Designing an antibody against a Suttonella ornithocola protein

The target is a predicted membrane protein from Suttonella ornithocola, possibly just one domain of it.

Target sequence: MKKMIGFNIALFALGGCAMQHGGTASANQVSEWGLYTYGHEVRVFQPCGSETEWWAEADKEGVSEALEKASMAKAEQVGKPYQAVLAKIRHTLPEKATDGFAESYDAAVTITAVELIEPNGVCRES

Starting antibody Fv, with heavy and light chains each numbered sequentially: VH: QVQLQESGAELVRPGASVKLSCKASGYTNKFDHFNWVKQRPGQGLEWIGNIRPAREKANYNQKFKDKATLTVDKSSNTAYIQLSSPTSEDSAVYYCTRIDGFDEYWGQGTTLTVSA VL: DIQLTQSPALMSASPGEKVTMTCSASSSVSKMYWYQQKPRSSPKPWIYLASKLQSGVPARFSGSGSGTSYSLTISSMEAEDAATYYCQQSSNFSYTFGGGTKLELK

The two are predicted to dock like this:
Amino acid sequence: MKKMIGFNIALFALGGCAMQHGGTASANQVSEWGLYTYGHEVRVFQPCGSETEWWAEADKEGVSEALEKASMAKAEQVGKPYQAVLAKIRHTLPEKATDGFAESYDAAVTITAVELIEPNGVCRES
Amino acid sequence: QVQLQESGAELVRPGASVKLSCKASGYTNKFDHFNWVKQRPGQGLEWIGNIRPAREKANYNQKFKDKATLTVDKSSNTAYIQLSSPTSEDSAVYYCTRIDGFDEYWGQGTTLTVSA
Amino acid sequence: DIQLTQSPALMSASPGEKVTMTCSASSSVSKMYWYQQKPRSSPKPWIYLASKLQSGVPARFSGSGSGTSYSLTISSMEAEDAATYYCQQSSNFSYTFGGGTKLELK
């Protein structure tokens, strides 16, 4: 969430909460469940119920560390690479990548928060 | 376990087309990539690029963008590298690799010799 | 593109000596790998994520470092350790190898 706070403060009445819900996602971000996979050429989020594959990286240090470690730990535990973990993440809208390994995927998103990780969870059917 | 079988050594004249192959067997995953690495005699290692079979999309080291073309045949799980207009600078061992998690698999290497 | 500089390019060690070689990056990296290569053989993965040993690698090997400075150490040289060692970094755009350190048995 990035609030577009058109505020020079003198213009806003108290009650900015009525225009923006406190603590919720920003206007150009989505929180949703999906499967996250981490590996060498792979940083992929696949929203639940979708066949799309998004290259997903955090824009700030540390934001995705637990998520990356969970995927790698599951791969070690299972003995096979590229093991997905269920997670709820907040991310920017998808945009097509124009360079790098991300070009091998449907789009790229920026992870802005990792809300929940359930390494052995599954996407629910609709 | 993944096994990589590369094509045999080749001797070509300058300018002749050359295409090397790498067949993977064993475990496969939709996120798998083939990588190609060049090593000239007595020299170090250079990453050429990779290709993801599931999307048939290649990524290249900028140095090799106009030299190498990476393709894949998904049905046989075989990757190819084609070298345009070979010169003596292209004489090298070419390795294919697969990197997954922390496991890395290297083919035995294909020696290409470009000479008159 | 991140450049990796390995030092020294060539070194010798007697059996039992401690060996240390370095890999310097032109900018900070988070994923560093090491490979061992003997003549007429493909490179073998040796150390991953800067400090973790691949399966089958003797415990006398260790790796360390962060940011732009990394090292590979052999606590006590053995004859079989004579080889060329390459460092490699992984980015979201490419892989880069260092130029190698050739380690010879003295």

All the structures and binding effects here are computed, not measured.

Step 1. Would heavy F31M bind more weakly or more strongly than the incumbent, our best design so far? Result: weaker, the prediction says. In the starting design, this CDR-H1 phenylalanine lies against target T37, V42, V44, Y82 and Y105. Methionine keeps only V42 and Y82, suggesting that a broad ring covers the patch better than a flexible chain.

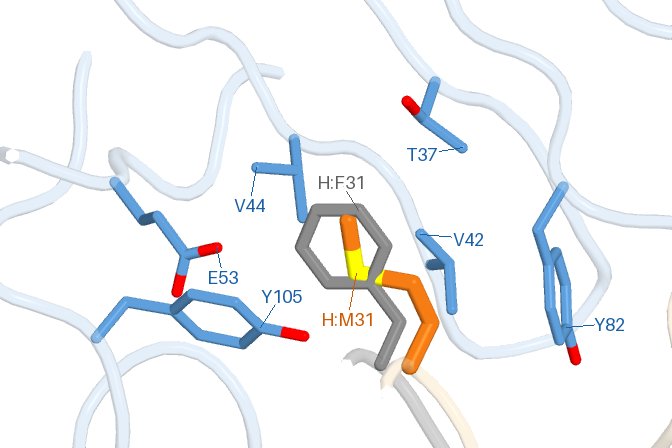
Heavy F31M near target V42, V44 and Y82, with the old side chain gray, the new one orange and target residues blue. Dashes in these pictures mark polar contacts in a single prediction; the description keeps to bonds found in a majority of the models.

Step 2. Evaluate heavy N29G + N35L + D100N + G101S: better binder, worse, or equivalent? Result: predicted equivalent, so the incumbent stays. Heavy G29 loses target Y82, and L35 gives up a hydrogen bond to target E41. In CDR-H3, N100 holds target P81 and Y82, while S101 settles against target M72. Gains and losses may cancel.

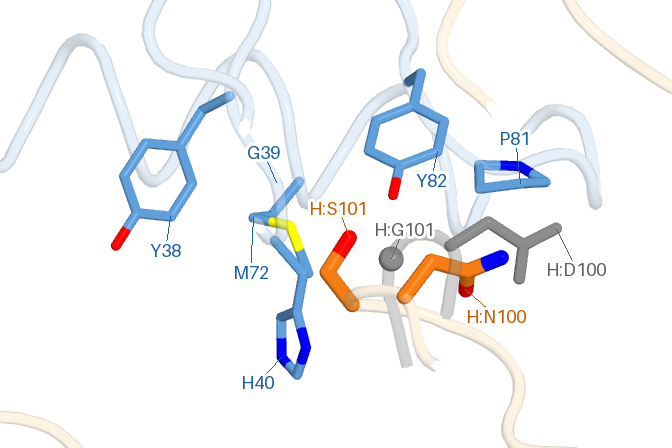
Heavy D100N + G101S with target H40, M72, P81 and Y82.

Step 3. Say we engineer in heavy N59F. Gain, loss, or no real change? Result: a large predicted loss. This CDR-H2 asparagine touches target F101 and hydrogen-bonds to target S104. Phenylalanine cannot make that bond and may be too bulky, though the variant has no reliable modelled position to check.

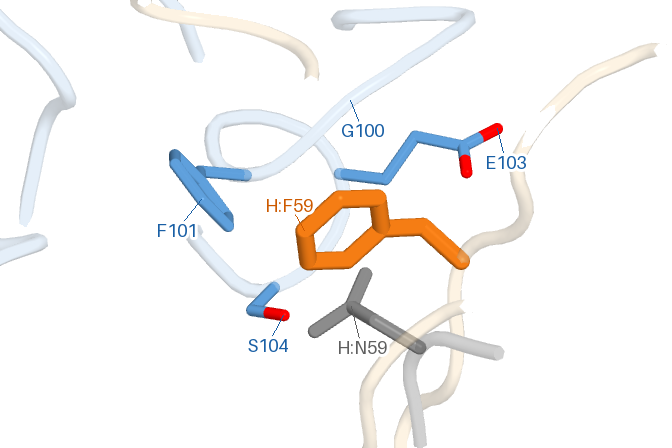
Heavy N59F beside target F101 and S104.

Step 4. Would heavy H33V bind more weakly or more strongly? Result: weaker, by prediction. Valine in CDR-H1 still touches target E41, but offers the carboxylate no polar partner. Heavy R52 also trades its salt bridge to target E53 for hydrogen bonds, so the cost may be partly indirect.

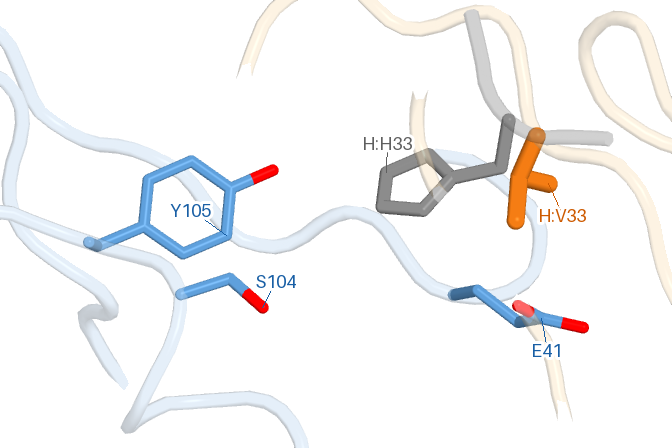
Heavy H33V beside target E41.

Step 5. Is light N92D better, worse, or equivalent? Result: a worse binder in the model. The CDR-L3 asparagine hydrogen-bonds to target R43 and E57. Aspartate forms a salt bridge with R43 but puts a negative charge near E57, and that repulsion plausibly outweighs the gain.

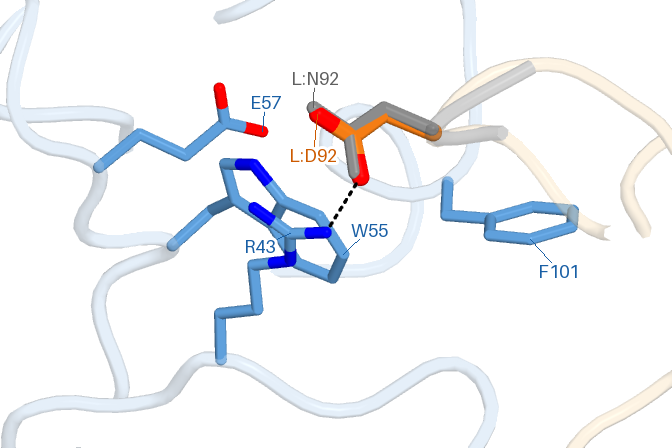
Light N92D with target R43, W55 and E57.

Step 6. Suppose we make heavy K30P. Gain, loss, or no real change? Result: a large computed loss. The CDR-H1 lysine hydrogen-bonds to target Q46 and pairs with target E53. Proline can do neither and restricts the backbone, but with the variant's placement uncertain, the cause is too.

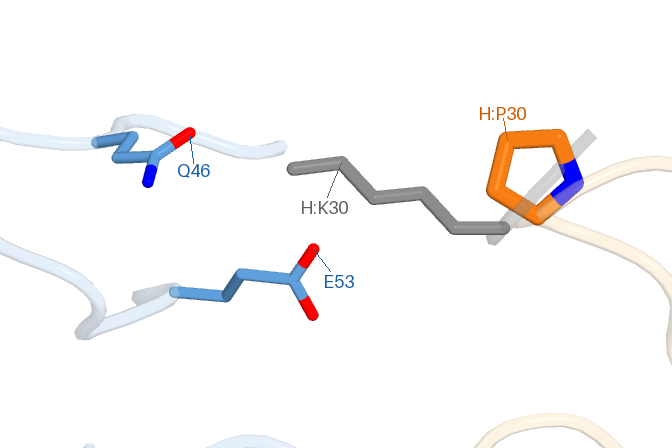
Heavy K30P near target Q46 and E53.

Step 7. Would light S94E weaken or strengthen binding? Result: the prediction is much weaker. This CDR-L3 serine only grazes target F101, and the variant finds no convincing docked arrangement. The old contact explains little, though a charge may be unwelcome beside that ring.

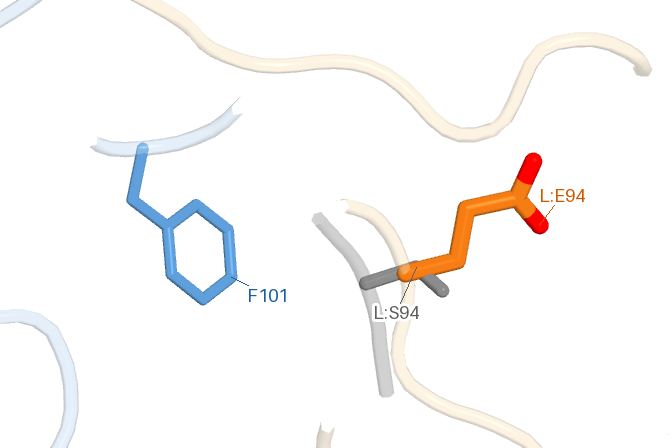
Light S94E near target F101, with the variant overlaid on the earlier design's pose.

Step 8. Evaluate heavy K30P + F31H + R55K + I99V: better, worse, or equivalent? Result: predicted worse. Heavy P30 makes no lasting contact, H31 retains only target V42 and V44, and K55 loses the arginine's salt bridges to target E53 and D106. Heavy V99 preserves the backbone bond to target Y82. Blame cannot be divided, but P30 evidently does not always prevent docking.

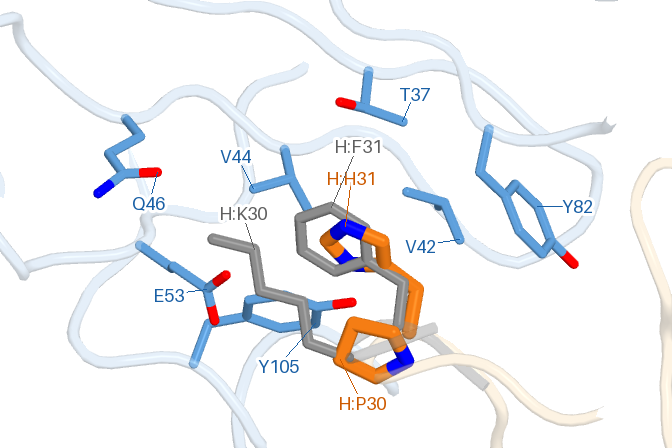
Heavy F31H + K30P with target V42, V44, Q46 and E53.

Step 9. Say we combine heavy K57V + N59T + D100N + light N92Y. Gain, loss, or neither? Result: no real predicted change, and the incumbent stays. Heavy V57 drops the salt bridge to target E103, T59 bonds to the backbone of target G100, and N100 keeps target P81. Light Y92 loses its bonds to target R43 and E57 but still meets W55. The lost polar contacts seem replaceable in this combination.

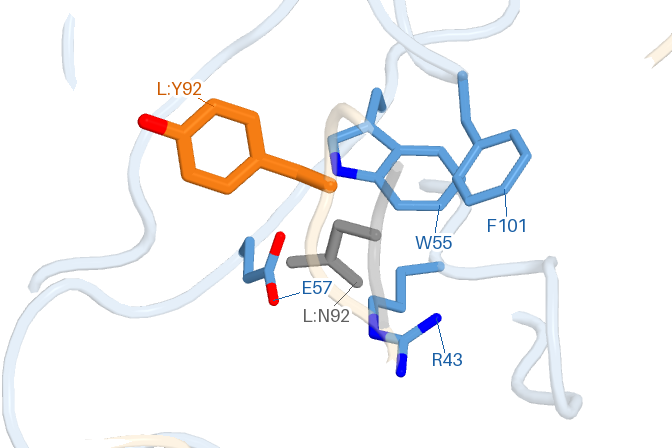
Light N92Y among target R43, W55, E57 and F101.

Step 10. Would heavy H33Y bind more weakly or more strongly? Result: much weaker, as modelled. Tyrosine keeps contact with target E41 and adds a hydrogen bond to target Y105, but heavy N50 loses its bond to E41 and heavy F31 loses Y105. The larger ring may displace its neighbors.

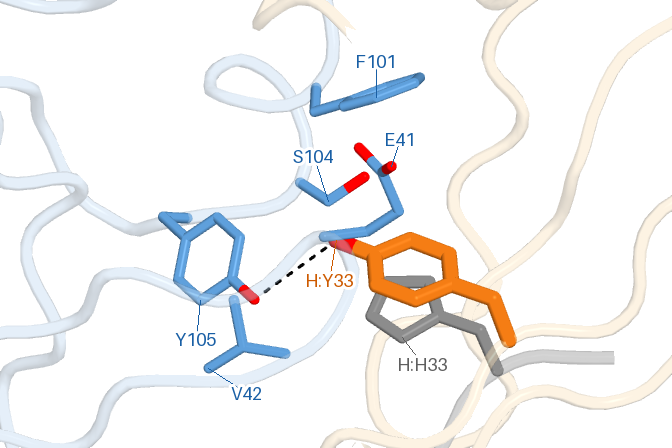
Heavy H33Y with target E41 and Y105.

Step 11. Is heavy N50H better, worse, or equivalent? Result: predicted worse. Histidine keeps this CDR-H2 position's hydrogen bond to target E41 and adds contact with target F101. However, heavy F31 loses target Y105 and heavy R52 loses the backbone of target S104, perhaps to make room.

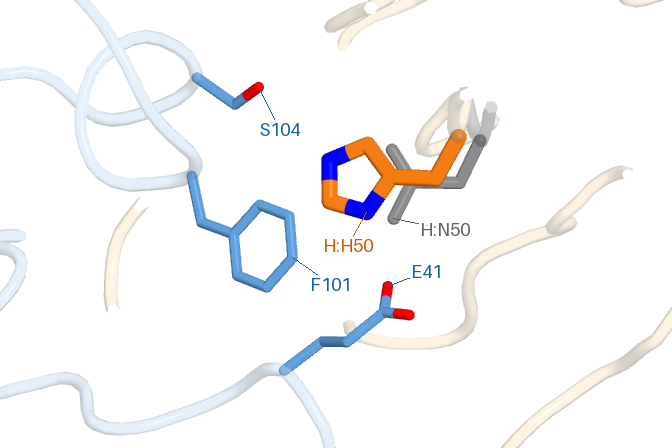
Heavy N50H with target E41, F101 and S104.

Step 12. Suppose we introduce heavy F102Y. Gain, loss, or no real change? Result: a large loss in predicted binding. The CDR-H3 ring still meets target M72 and now reaches target H40, yet heavy H33, N35 and N50 all let go of target E41. Accommodating the hydroxyl may shift the interface.

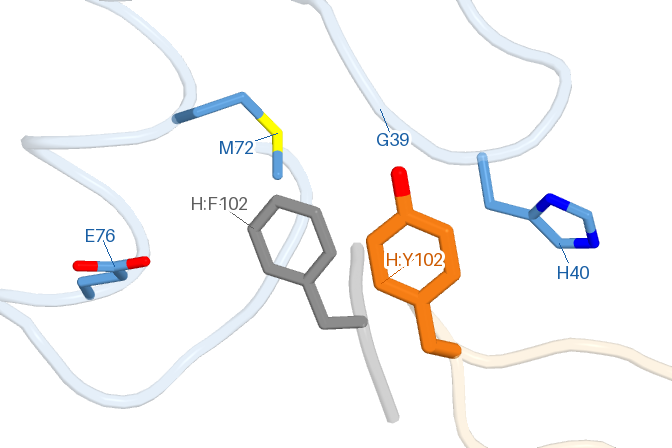
Heavy F102Y near target H40 and M72.

Step 13. Would heavy F31Y + N59D + light N92R + F93L weaken or strengthen binding? Result: much weaker, computationally. Heavy Y31 gains a hydrogen bond to target E53, but D59 loses target F101 and its bond to S104. Light R92 disengages, and L93 keeps target G100 without D99. No single change can be blamed.

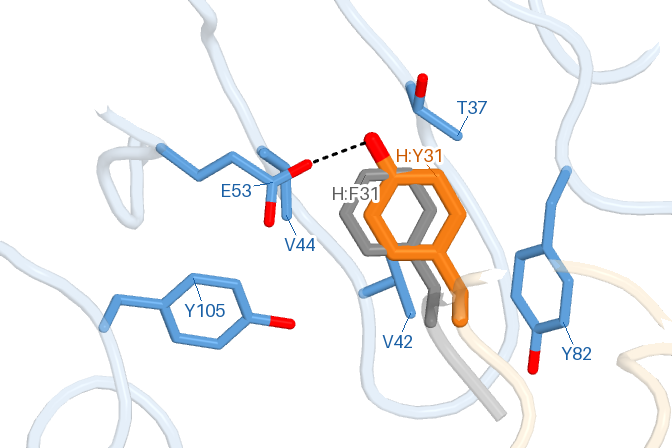
Heavy F31Y with target T37, V42, E53 and Y82.

Step 14. Evaluate light Y95P: better, worse, or equivalent? Result: a better predicted binder, and the new incumbent. Proline in CDR-L3 gives up tyrosine's hydrogen bond to target E41 but stays against target F101. Heavy H33 now bonds to E41, and heavy K65 pairs with target E103. A smaller, rigid residue may let the heavy chain seat better.

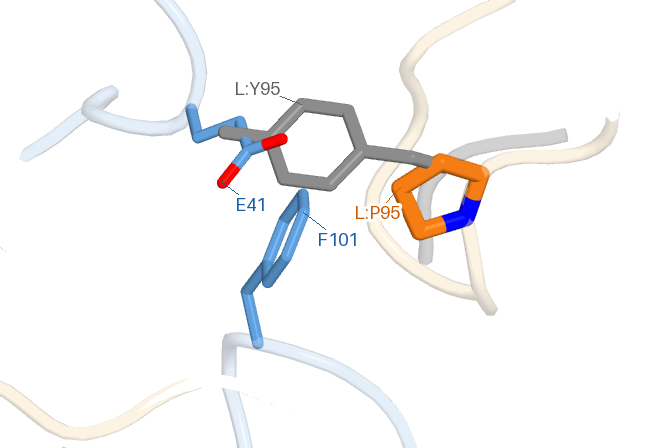
Light Y95P with target E41 and F101, the old binder overlaid on the new pose.

Step 15. Say we add heavy D100S. Gain, loss, or no real change? Result: a predicted gain, carried forward alongside light P95. Both aspartate and serine now only brush target P81 and Y82, while light K52 picks up target M72. Shedding an unpaired charge may help, but the contacts give no clear explanation.

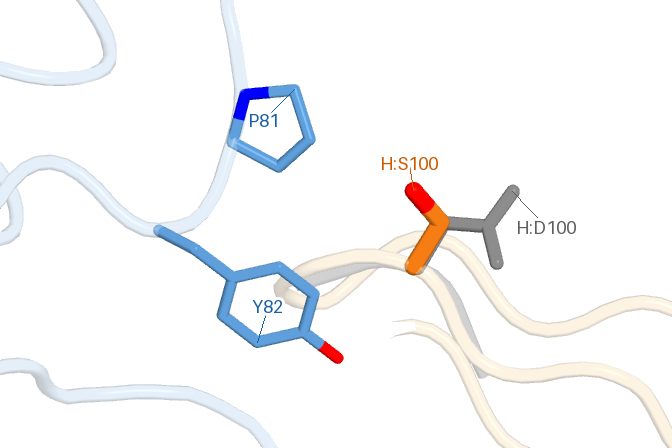
Heavy D100S near target P81 and Y82.

Step 16. Would heavy N29D + F31Y + light A50T + S94P bind more weakly or more strongly? Result: stronger by prediction, and all four join the incumbent. Heavy D29 stays against target Y82. Heavy Y31 keeps the ring's contacts and adds hydrogen bonds to target E53 and, through its backbone, Y82. Light T50 and P94, like their predecessors, make no sustained contact. Y31 is a tempting explanation, but it is never tested alone and also appeared in step 13.

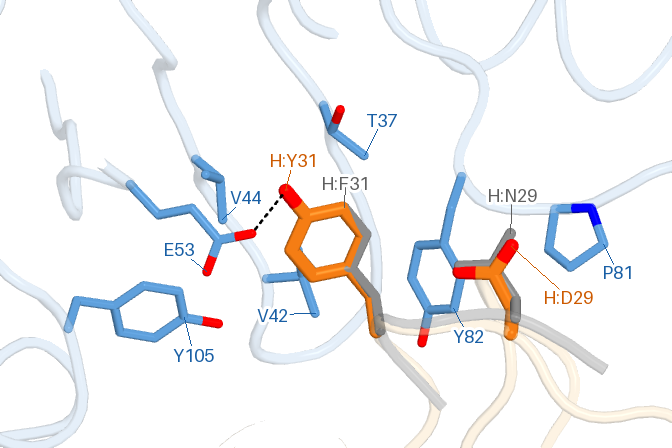
Heavy F31Y + N29D with target V42, V44, E53 and Y82.

Step 17. Is heavy Y31N + H33F + R55Y + light S90L better, worse, or equivalent? Result: predicted worse, so the incumbent stays. Heavy N31 retains only target Y82, F33 cannot hydrogen-bond to target E41, and Y55 replaces salt bridges to target E53 and D106 with a hydrogen bond to E53. Light L90 sits closer to target H40 and F101, apparently without making up the difference.

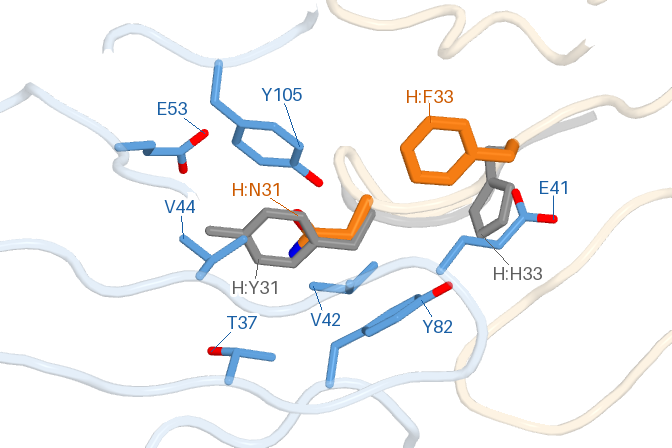
Heavy Y31N + H33F with target E41, V42, E53 and Y82.

The best design comes from step 16 and carries heavy N29D + F31Y + D100S and light A50T + S94P + Y95P. It is predicted to bind far better than the start, with a confidently modelled interface.

Final sequence: VH: QVQLQESGAELVRPGASVKLSCKASGYTDKYDHFNWVKQRPGQGLEWIGNIRPAREKANYNQKFKDKATLTVDKSSNTAYIQLSSPTSEDSAVYYCTRISGFDEYWGQGTTLTVSA VL: DIQLTQSPALMSASPGEKVTMTCSASSSVSKMYWYQQKPRSSPKPWIYLTSKLQSGVPARFSGSGSGTSYSLTISSMEAEDAATYYCQQSSNFPPTFGGGTKLELK

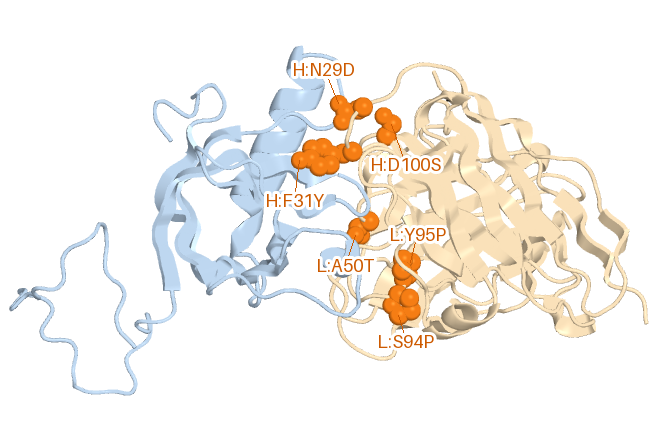
The final complex, with the target pale blue, the binder pale orange and side chains that differ from the start as orange spheres.

So what does this target want? The predictions favor a large aromatic ring at heavy 31, covering target T37, V42, V44 and Y82. They favor compact hydrogen-bonding side chains at heavy H33, N35 and N50 around target E41, and arginines at heavy 52 and 55 facing the acidic patch of target E53 and D106. Heavy F102 suits the surface around target H40 and M72. Target F101 is cradled by heavy W47 and N59 and light F93 and P95, while heavy 100 does better with serine than aspartate.

The same predictions argue against extra bulk at heavy 33, 50 and 59, a hydroxyl on heavy F102, proline at heavy 30, and acidic residues at light 92 and 94. A new contact is a poor reason to keep a change if it costs the neighboring residues theirs.